# Engineering a nanobody against 2-haloacid dehalogenase

The target was a bacterial 2-haloacid dehalogenase.

Target sequence: MECVVMAGDHNGAAPMNDEIAHGVAHGEPSILVFDVNETLIDFESMNPLFQRVFGDARVMREWLGHLFMYSMTITAAGLYEQFFTLGQGLLRMLGDIHGVKVTDSDTEQIRRGMLTMPAHPDVEVGLTRLADAGFRLVTLTNSPLDPGGRSPLEHAGLAHFFERQFSVDAVRAYKPAPRAYHLVTQSLRVPPASCFMVAAHLWDTMGAQSCGYTAGLITRPGNALLPVESLPRPNLVASDLPGLADQLIRFRR

Starting nanobody, numbered sequentially rather than by an antibody scheme: EVQLVESGGGLVQAGGSLRLSCAASGFRIFLFDMGWYRQAPGKQRVVVASILTGGSTDYPDSVKGRFTISRDNAKNTVYLQMNSLKPEDTAVYYCAKRNTGRPNEIHWGQGTQVTVSS

A model of the two together, with the target as the first chain:
């Protein structure tokens, strides 16, 4: 109860401005959760390595598709293996499929290449706009966190934008499993409605939305909308991160 | 606590116009697909207008050209402009928000009555 505020008295309580109270009352997201691989980091940079190892750069996309499919498969089957270990095994599997000898040196070159992939050129501008607008920025990746502190985000000079980097490795279940998204909300002690997923992959936006997030899709090359009316559509769609940022910022006020 | 509050209904002569409003609270409408549905006595609730987050709109043939859905994101309000009204348009009109994670689940307002007299 309280209060009772007597006539004409000063109120020494912490100031409450209308914009803060308004934002909370409307239930809008304040925390942006970023997928990393393909969304922020440019996997097309790996095409020359796949051309050398397999004789066909298109195998990079095949490998990435298998990597996502088998990540989901082992999760659905109650199994787990780290993303990079699974990825290396899939390179050997693709070697058998294509009649190509994939050596330990080949798999190591691809692993090392993954640690130094560049960010897409639009990412820094987009992250800057979102940070300047007051959003909290975190990541949620299928990749394990590197104990040595090296990652494509650190290599690209972008890690400083993110309050926290989360990995599904901590819960041993790949996106879009609910445990992956619960990791973020439980760790930050926020409701799912505070979180907005940013991803290039529709399976990630769907997974997040099924857990109560809102989501934006960035249509990176190789990714598009799935026109099935009964399935979730991303709340926002943009061709790059600055475009998505502008949509979020324009209506926040 | 998602709330949708419709207003602007009433009695109107055939050929007339009416503008319905839907004030939303508990969420921001720019993030969601929104729509208007209607239910005539003894009939099922059917869609009469939809607006997607990207701004695309859709209408069934029965109202196309006569009804226009719009929204004001700053006021967090959705509108339905109804022109050239016919007695067949008589119904309770509901504002609708699609659930993000289960798009077949729709959150409804209380509804507003529109009666078109001949």
């Amino acid at each position: 109860m309280e209060c009772v505020v007597m006539a004409g008295d000063h109120n020494g309580a912490a100031p409450m401005n209308d914009e803060i109270a308004h934002g909370v009352a409307h239930g809008e997201p304040s925390i942006l959760v970023f997928d990393v691989n393909e969304t922020l980091i440019d996997f097309e940079s790996m095409n020359p390595l796949f051309q050398r190892v397999f004789g066909d750069a298109r195998v990079m996309r095949e490998w990435l598709g298998h990597l996502f499919m088998y990540s989901m498969t082992i999760t659905a089957a109650g199994l787990y293996e780290q993303f990079f270990t699974l990825g290396q095994g899939l390179l050997r599997m693709l070697g058998d499929i294509h009649g190509v000898k994939v050596t330990d040196s080949d798999t190591e070159q691809i692993r090392r290449g993954m640690l130094t992939m560049p960010a897409h050129p639009d990412v820094e501008v987009g992250l800057t706009r979102l940070a300047d607008a007051g959003f909290r920025l975190v990541t949620l990746t299928n990749s394990p966190l590197d104990p040595g502190g090296r990652s494509p985000l650190e290599h690209a000079g972008l890690a400083h934008f993110f309050e926290r980097q989360f990995s599904v490795d901590a819960v041993r279940a790949y996106k879009p499993a609910p445990r992956a998204y619960h990791l973020v909300t439980q760790s930050l002690r926020v409701p799912p409605a505070s979180c907005f997923m940013v991803a290039a992959h529709l399976w990630d936006t769907m997974g997040a939305q099924s857990c109560g997030y809102t989501a934006g899709l960035i249509t990176r090359p190789g990714n598009a909308l799935l026109p099935v009316e009964s399935l979730p559509r991303p709340n926002l769609v943009a061709s790059d991160l600055p475009g998505l940022a502008d949509q979020l910022i324009r209506f926040r006020r | 606590e998602v709330q949708l509050v419709e207003s602007g209904g009433g009695l109107v002569q055939a050929g007339g116009s009416l503008r319905l409003s839907c004030a939303a609270s508990g969420f921001r409408i720019f993030l969601f697909d929104m729509g208007w549905y209607r239910q005539a006595p003894g009939k099922q609730r059917v869609v009469v207008a939809s607006i997607l987050t990207g701004g695309s709109t859709d209408y069934p043939d029965s109202v196309k050209g006569r009804f226009t859905i719009s929204r004001d994101n700053a006021k967090n309000t959705v509108y339905l402009q109804m022109n050239s009204l016919k007695p067949e348009d008589t119904a309770v009109y509901y504002c609708a928000k699609r659930n993000t994670g289960r798009p077949n689940e729709i959150h409804w307002g209380q509804g507003t009555q529109v009666t078109v007299s001949s």

All structures and outcomes described here were predicted computationally, and none was tested by experiment.

## The CDR loops around target residues 229 to 235

The first mutant changed the binder's phenylalanine 32 to tyrosine, leucine 52 to serine and threonine 100 to asparagine, and was predicted to improve binding. Phe32 had rested against target Thr214 and Leu52 against target Arg233, whereas their replacements made only glancing contacts. Thr100 had touched target Gln209 and hydrogen-bonded to target Asn235; Asn100 lay against Asn235 and formed a backbone-to-backbone hydrogen bond with Arg233. Binder Arg98 also gained a salt bridge to target Glu229. The new polar links may have outweighed the lost packing, although no single substitution could be credited. This mutant became the incumbent, the design on which further changes were built.

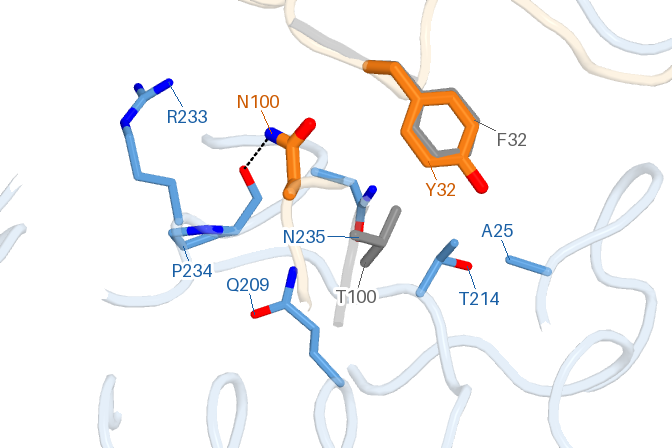
Threonine 100 to asparagine and phenylalanine 32 to tyrosine near target Thr214, Arg233 and Asn235, with the old binder overlaid on the new pose (old side chains gray, new ones orange, target residues blue). Throughout, dashed lines are the polar contacts of just the one model drawn; the description keeps to bonds found in a majority of the models.

Changing threonine 53 to tyrosine, asparagine 100 to tyrosine and glycine 101 to valine was predicted to be severely damaging. In the incumbent, Thr53 of CDR2 and Asn100 of CDR3 had both hydrogen-bonded to the target backbone and pressed against target Asn235, while Gly101 grazed target Gln209 and Pro232. The mutant could not be placed reliably on the target, perhaps because larger side chains prevented such a close approach.

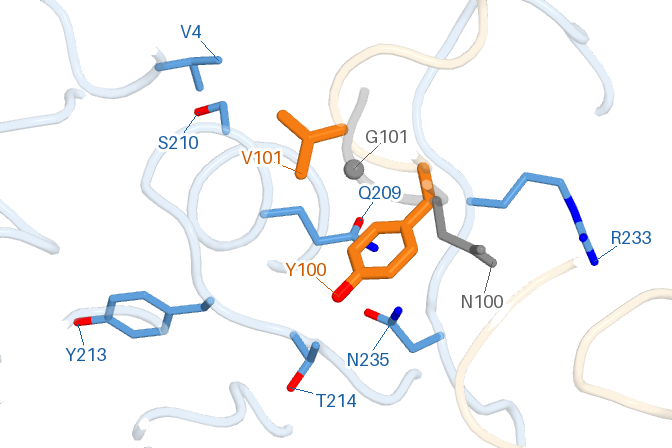
Asparagine 100 to tyrosine and glycine 101 to valine, overlaid on the incumbent's pose near target Gln209, Arg233 and Asn235.

## The edges of CDR1 and CDR3

The substitution of glycine 26 to arginine in CDR1 was predicted to be tolerated, with essentially no change. Glycine had brushed target His26 and Gly27, and arginine merely brushed Gly27, finding no partner for its charge. The bridge from binder Arg98 to target Glu229 disappeared without evident cost. The incumbent kept Gly26.

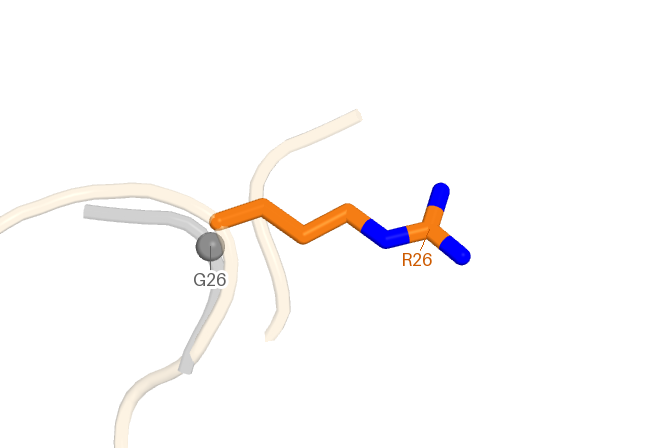
Glycine 26 to arginine, with no target residue near enough to be drawn.

In CDR3, arginine 102 to valine was predicted to impair binding greatly. Neither residue touched the target consistently, but the binder shifted and its Arg98 again parted from target Glu229. Because the previous mutant had lost that bridge harmlessly, the contacts alone did not explain the result. Arg102 was retained.

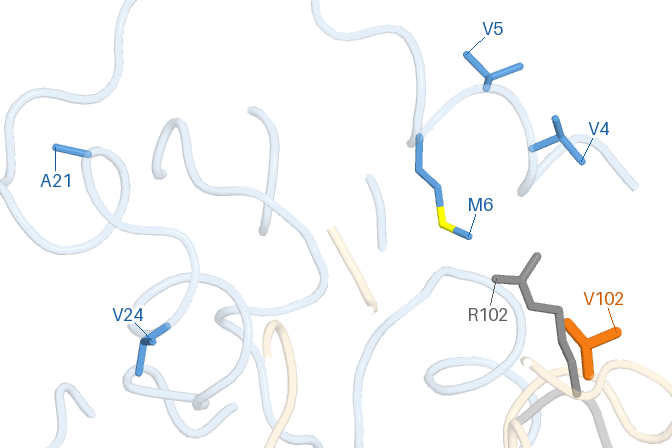
Arginine 102 to valine, with target Val4, Val5, Met6, Ala21 and Val24.

## The hydrophobic patch around target Leu236

A large impairment of binding was predicted for leucine 31 to tryptophan in CDR1. Leucine had sat against target Asn235 and Leu236. Tryptophan preserved the backbone hydrogen bond to Asn235 and spread across target Pro29, Phe196, Leu236, Leu248 and Phe251. However, the binder moved, and its Arg28 lost both a salt bridge to target Glu28 and a hydrogen bond to the Phe251 backbone. The bulky ring probably gained hydrophobic contact at the expense of neighbouring polar interactions, and it was not kept.

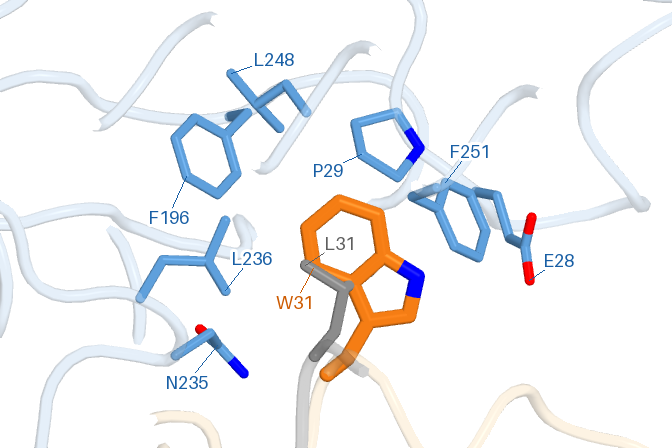
Leucine 31 to tryptophan among target Pro29, Phe196, Leu236, Leu248 and Phe251.

## CDR2 beside target Arg233

Serine 52 to aspartate was predicted to be advantageous. Both residues only skimmed target Arg233, so no new contact accounted for the gain. A plausible cause was attraction between the negative carboxylate and the positive arginine, which does not require tight packing. Asp52 joined Tyr32 and Asn100 in the new incumbent.

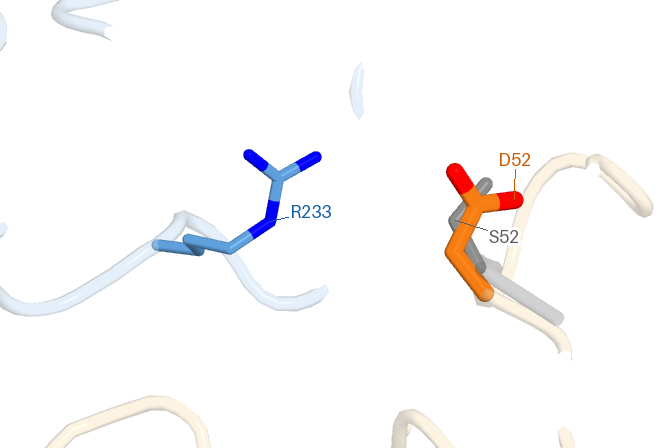
Serine 52 to aspartate beside target Arg233.

## The flanks near target Glu28 and Pro232

The next mutant combined arginine 28 to leucine, threonine 53 to leucine and asparagine 100 to tryptophan, and was predicted to be very harmful. Binder Arg28 had lain against target Glu28 and Arg253, despite the latter's like charge, and hydrogen-bonded to the target backbone at Phe251. Thr53 had bonded to that backbone at Asn235, and Asn100 at Arg233 and Pro234. No dependable pose emerged, suggesting that hydrophobic bulk could not stand in for these polar residues. The incumbent remained.

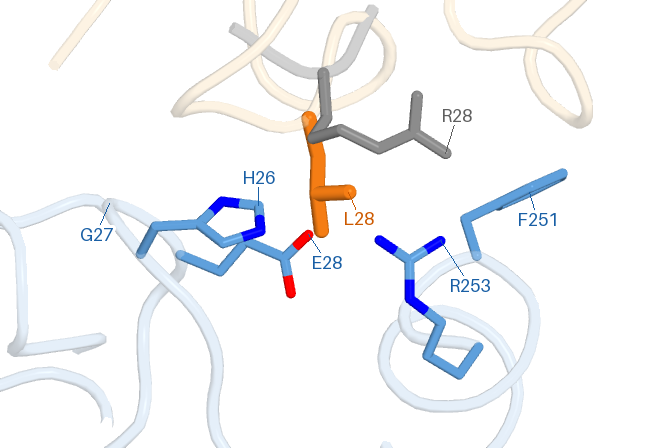
Arginine 28 to leucine, with target Glu28, Phe251 and Arg253.

Together, arginine 28 to lysine, glycine 101 to threonine and arginine 102 to histidine were predicted to impair binding sharply. Lys28 touched target His26 and Glu28 but lacked the bond to Phe251. Thr101 settled against target Gln209, while binder Pro103 lost contact with target Pro232. His102 lacked the hydrogen bond that Arg102 made, in this incumbent, to the backbone of target Ser210. Conserving charge at position 28 thus did not conserve its interactions, though the blame could not be apportioned. None of these changes was kept.

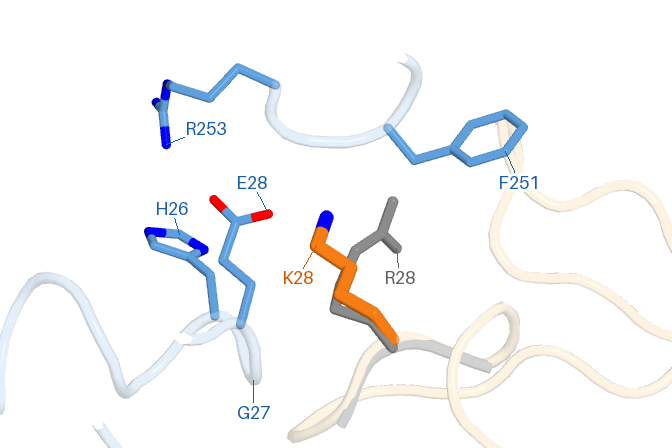
Arginine 28 to lysine, with target His26, Glu28 and Phe251.

Heavy damage was also predicted for aspartate 52 to leucine, arginine 98 to lysine and proline 103 to glycine. Leu52 still grazed target Arg233 but offered no complementary charge, and Lys98 did not maintain the bridge to target Glu229. Pro103 had rested on target Ser230, Leu231 and Pro232, whereas glycine made no lasting contact and may have loosened the loop. Binder Ala74 also left target Phe251. New contacts from binder Leu31 to target Pro29 and from binder Asn104 to the target's Ser230 backbone apparently did not compensate, and the incumbent stood.

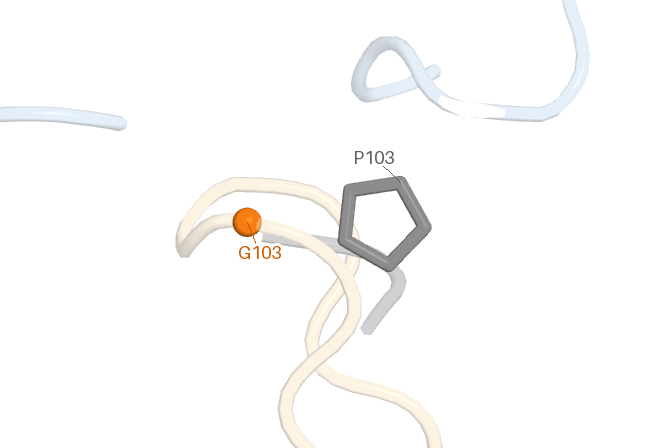
Proline 103 to glycine, with the old binder overlaid on the new pose and no target residue near enough to be drawn.

## Along CDR1

Reverting tyrosine 32 to phenylalanine was predicted to be harmless, leaving binding about the same. Either ring made only slight contact with target Thr214 and Asn235. The hydroxyl therefore seemed dispensable, hinting that the first mutant had owed its gain to the other substitutions. Tyr32 stayed in the incumbent.

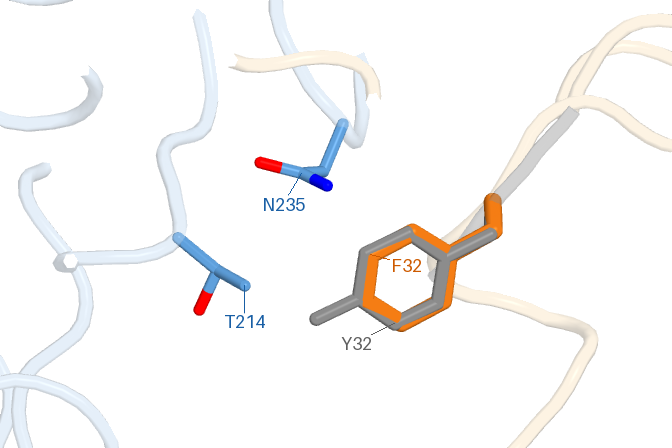
Tyrosine 32 to phenylalanine beside target Thr214 and Asn235.

A mutant carrying glycine 26 to asparagine, arginine 28 to threonine and arginine 102 to serine was predicted to be highly damaging. Position 26 remained peripheral. Thr28 still touched target Glu28, but the arginines' hydrogen bonds to the target backbone at Phe251 and Ser210 vanished, as did binder Ala74's contact with Phe251. Threonine and serine, although polar, were probably too short to span those gaps. The mutant was set aside.

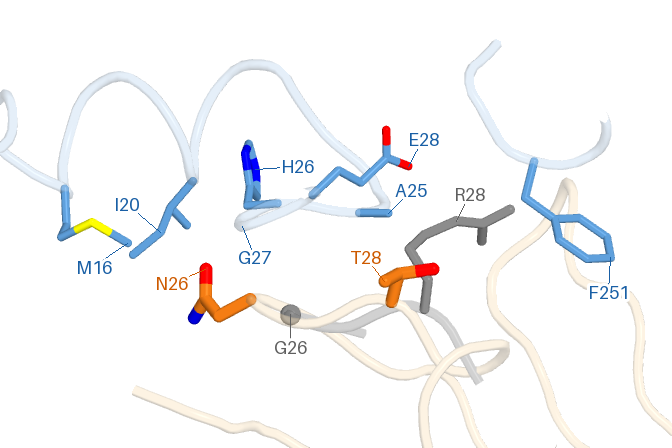
Arginine 28 to threonine and glycine 26 to asparagine near target His26, Gly27 and Glu28.

Changing phenylalanine 30 to aspartate, leucine 31 to aspartate and tyrosine 32 to tryptophan was predicted to impair binding severely. Phe30 had covered target Leu236 and Phe251, Leu31 had also lain on Leu236, and Tyr32 had touched the target only lightly. The mutant had no reliable placement and was dropped. Burying carboxylates against a nonpolar surface is costly, which offered a likely explanation, although the larger Trp32 may have contributed.

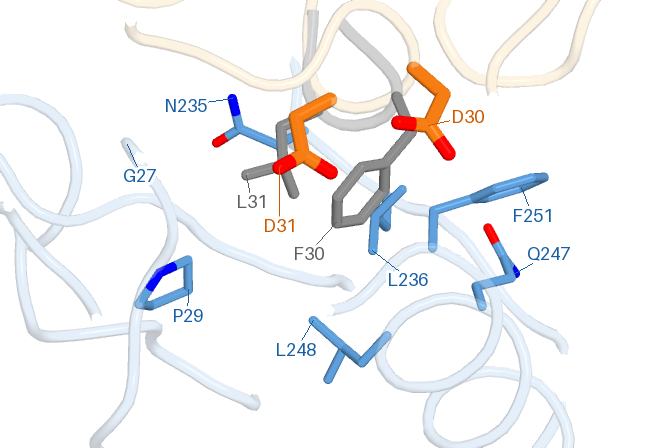
Leucine 31 to aspartate and phenylalanine 30 to aspartate, overlaid on the incumbent's pose near target Pro29, Leu236 and Phe251.

## Binder position 28 and the tip of CDR3

The combination of arginine 28 to lysine, arginine 102 to asparagine and proline 103 to leucine was predicted to be strongly harmful. Lys28 touched target Glu28 and formed a backbone hydrogen bond with target Gly27, but none with Phe251. Asn102 lost the bond to target Ser210, and Leu103 retained only target Pro232 among proline's partners. Binder Asn100 also lost its backbone bond to target Arg233, suggesting that the disturbance spread along CDR3. The incumbent was unchanged.

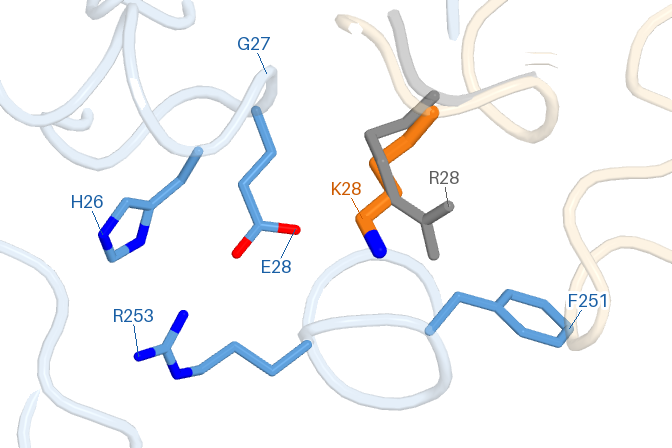
Arginine 28 to lysine, with target Gly27, Glu28 and Phe251.

With arginine 28 to threonine, asparagine 100 to glutamine and proline 103 to glycine, binding was predicted to be greatly impaired. Thr28 contacted only target Glu28, and Gly103 had no stable partner. Gln100 hydrogen-bonded to target Asn235 but lacked asparagine's bonds to the backbone of target Arg233 and Pro234. Its extra methylene may have fitted poorly, but the losses at the other positions could equally have been responsible. This mutant was not adopted.

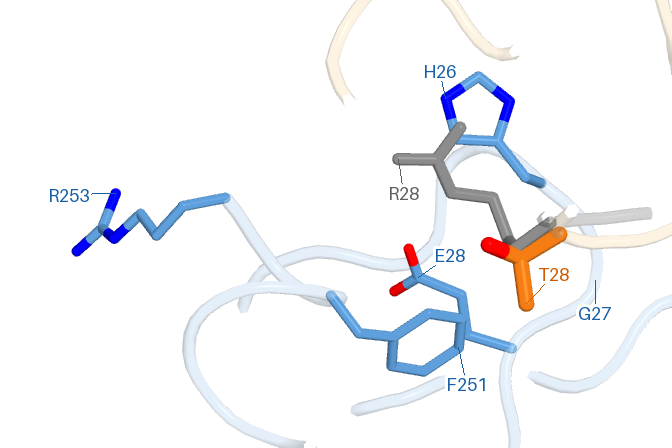
Arginine 28 to threonine, with target Glu28, Phe251 and Arg253.

## The interface as a whole

The best design carried phenylalanine 32 to tyrosine, leucine 52 to aspartate and threonine 100 to asparagine. It was predicted to bind far better than the starting nanobody, with a confidently modelled interface.

Final sequence: EVQLVESGGGLVQAGGSLRLSCAASGFRIFLYDMGWYRQAPGKQRVVVASIDTGGSTDYPDSVKGRFTISRDNAKNTVYLQMNSLKPEDTAVYYCAKRNNGRPNEIHWGQGTQVTVSS

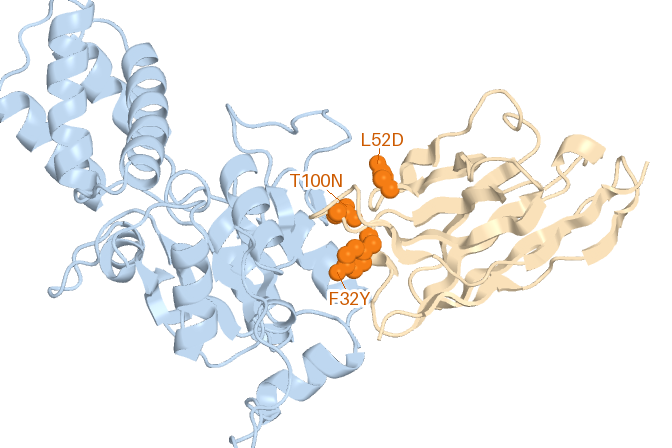
The final complex, with the target pale blue, the binder pale orange and the side chains that differ from the start as orange spheres.

The predictions favored a binder that combined fitted hydrophobic contact with hydrogen bonds to the target's backbone. Binder Phe30 and Leu31 covered the patch around target Leu236 and Phe251, supported by framework Asn73 and Ala74, while binder Pro103 rested on the target loop from Ser230 to Pro232. The binder's compact, polar Thr53 and Asn100 suited the backbone around target Asn235, and its long Arg28 and Arg102 reached that of target Phe251 and Ser210. Complementary charge was also favored near target Arg233, which formed a salt bridge with binder Asp33 and had Asp52 close by. Binder Arg98 paired with target Glu229, although that bridge appeared dispensable.

Binder positions 26 and 32 tolerated the single substitutions tried. The clearest changes to avoid were tryptophan at 31 and valine at 102. Combined mutants also argued, less directly, against acids at 30 and 31, bulky residues at 53 and 100, and replacement of Arg28 or Pro103.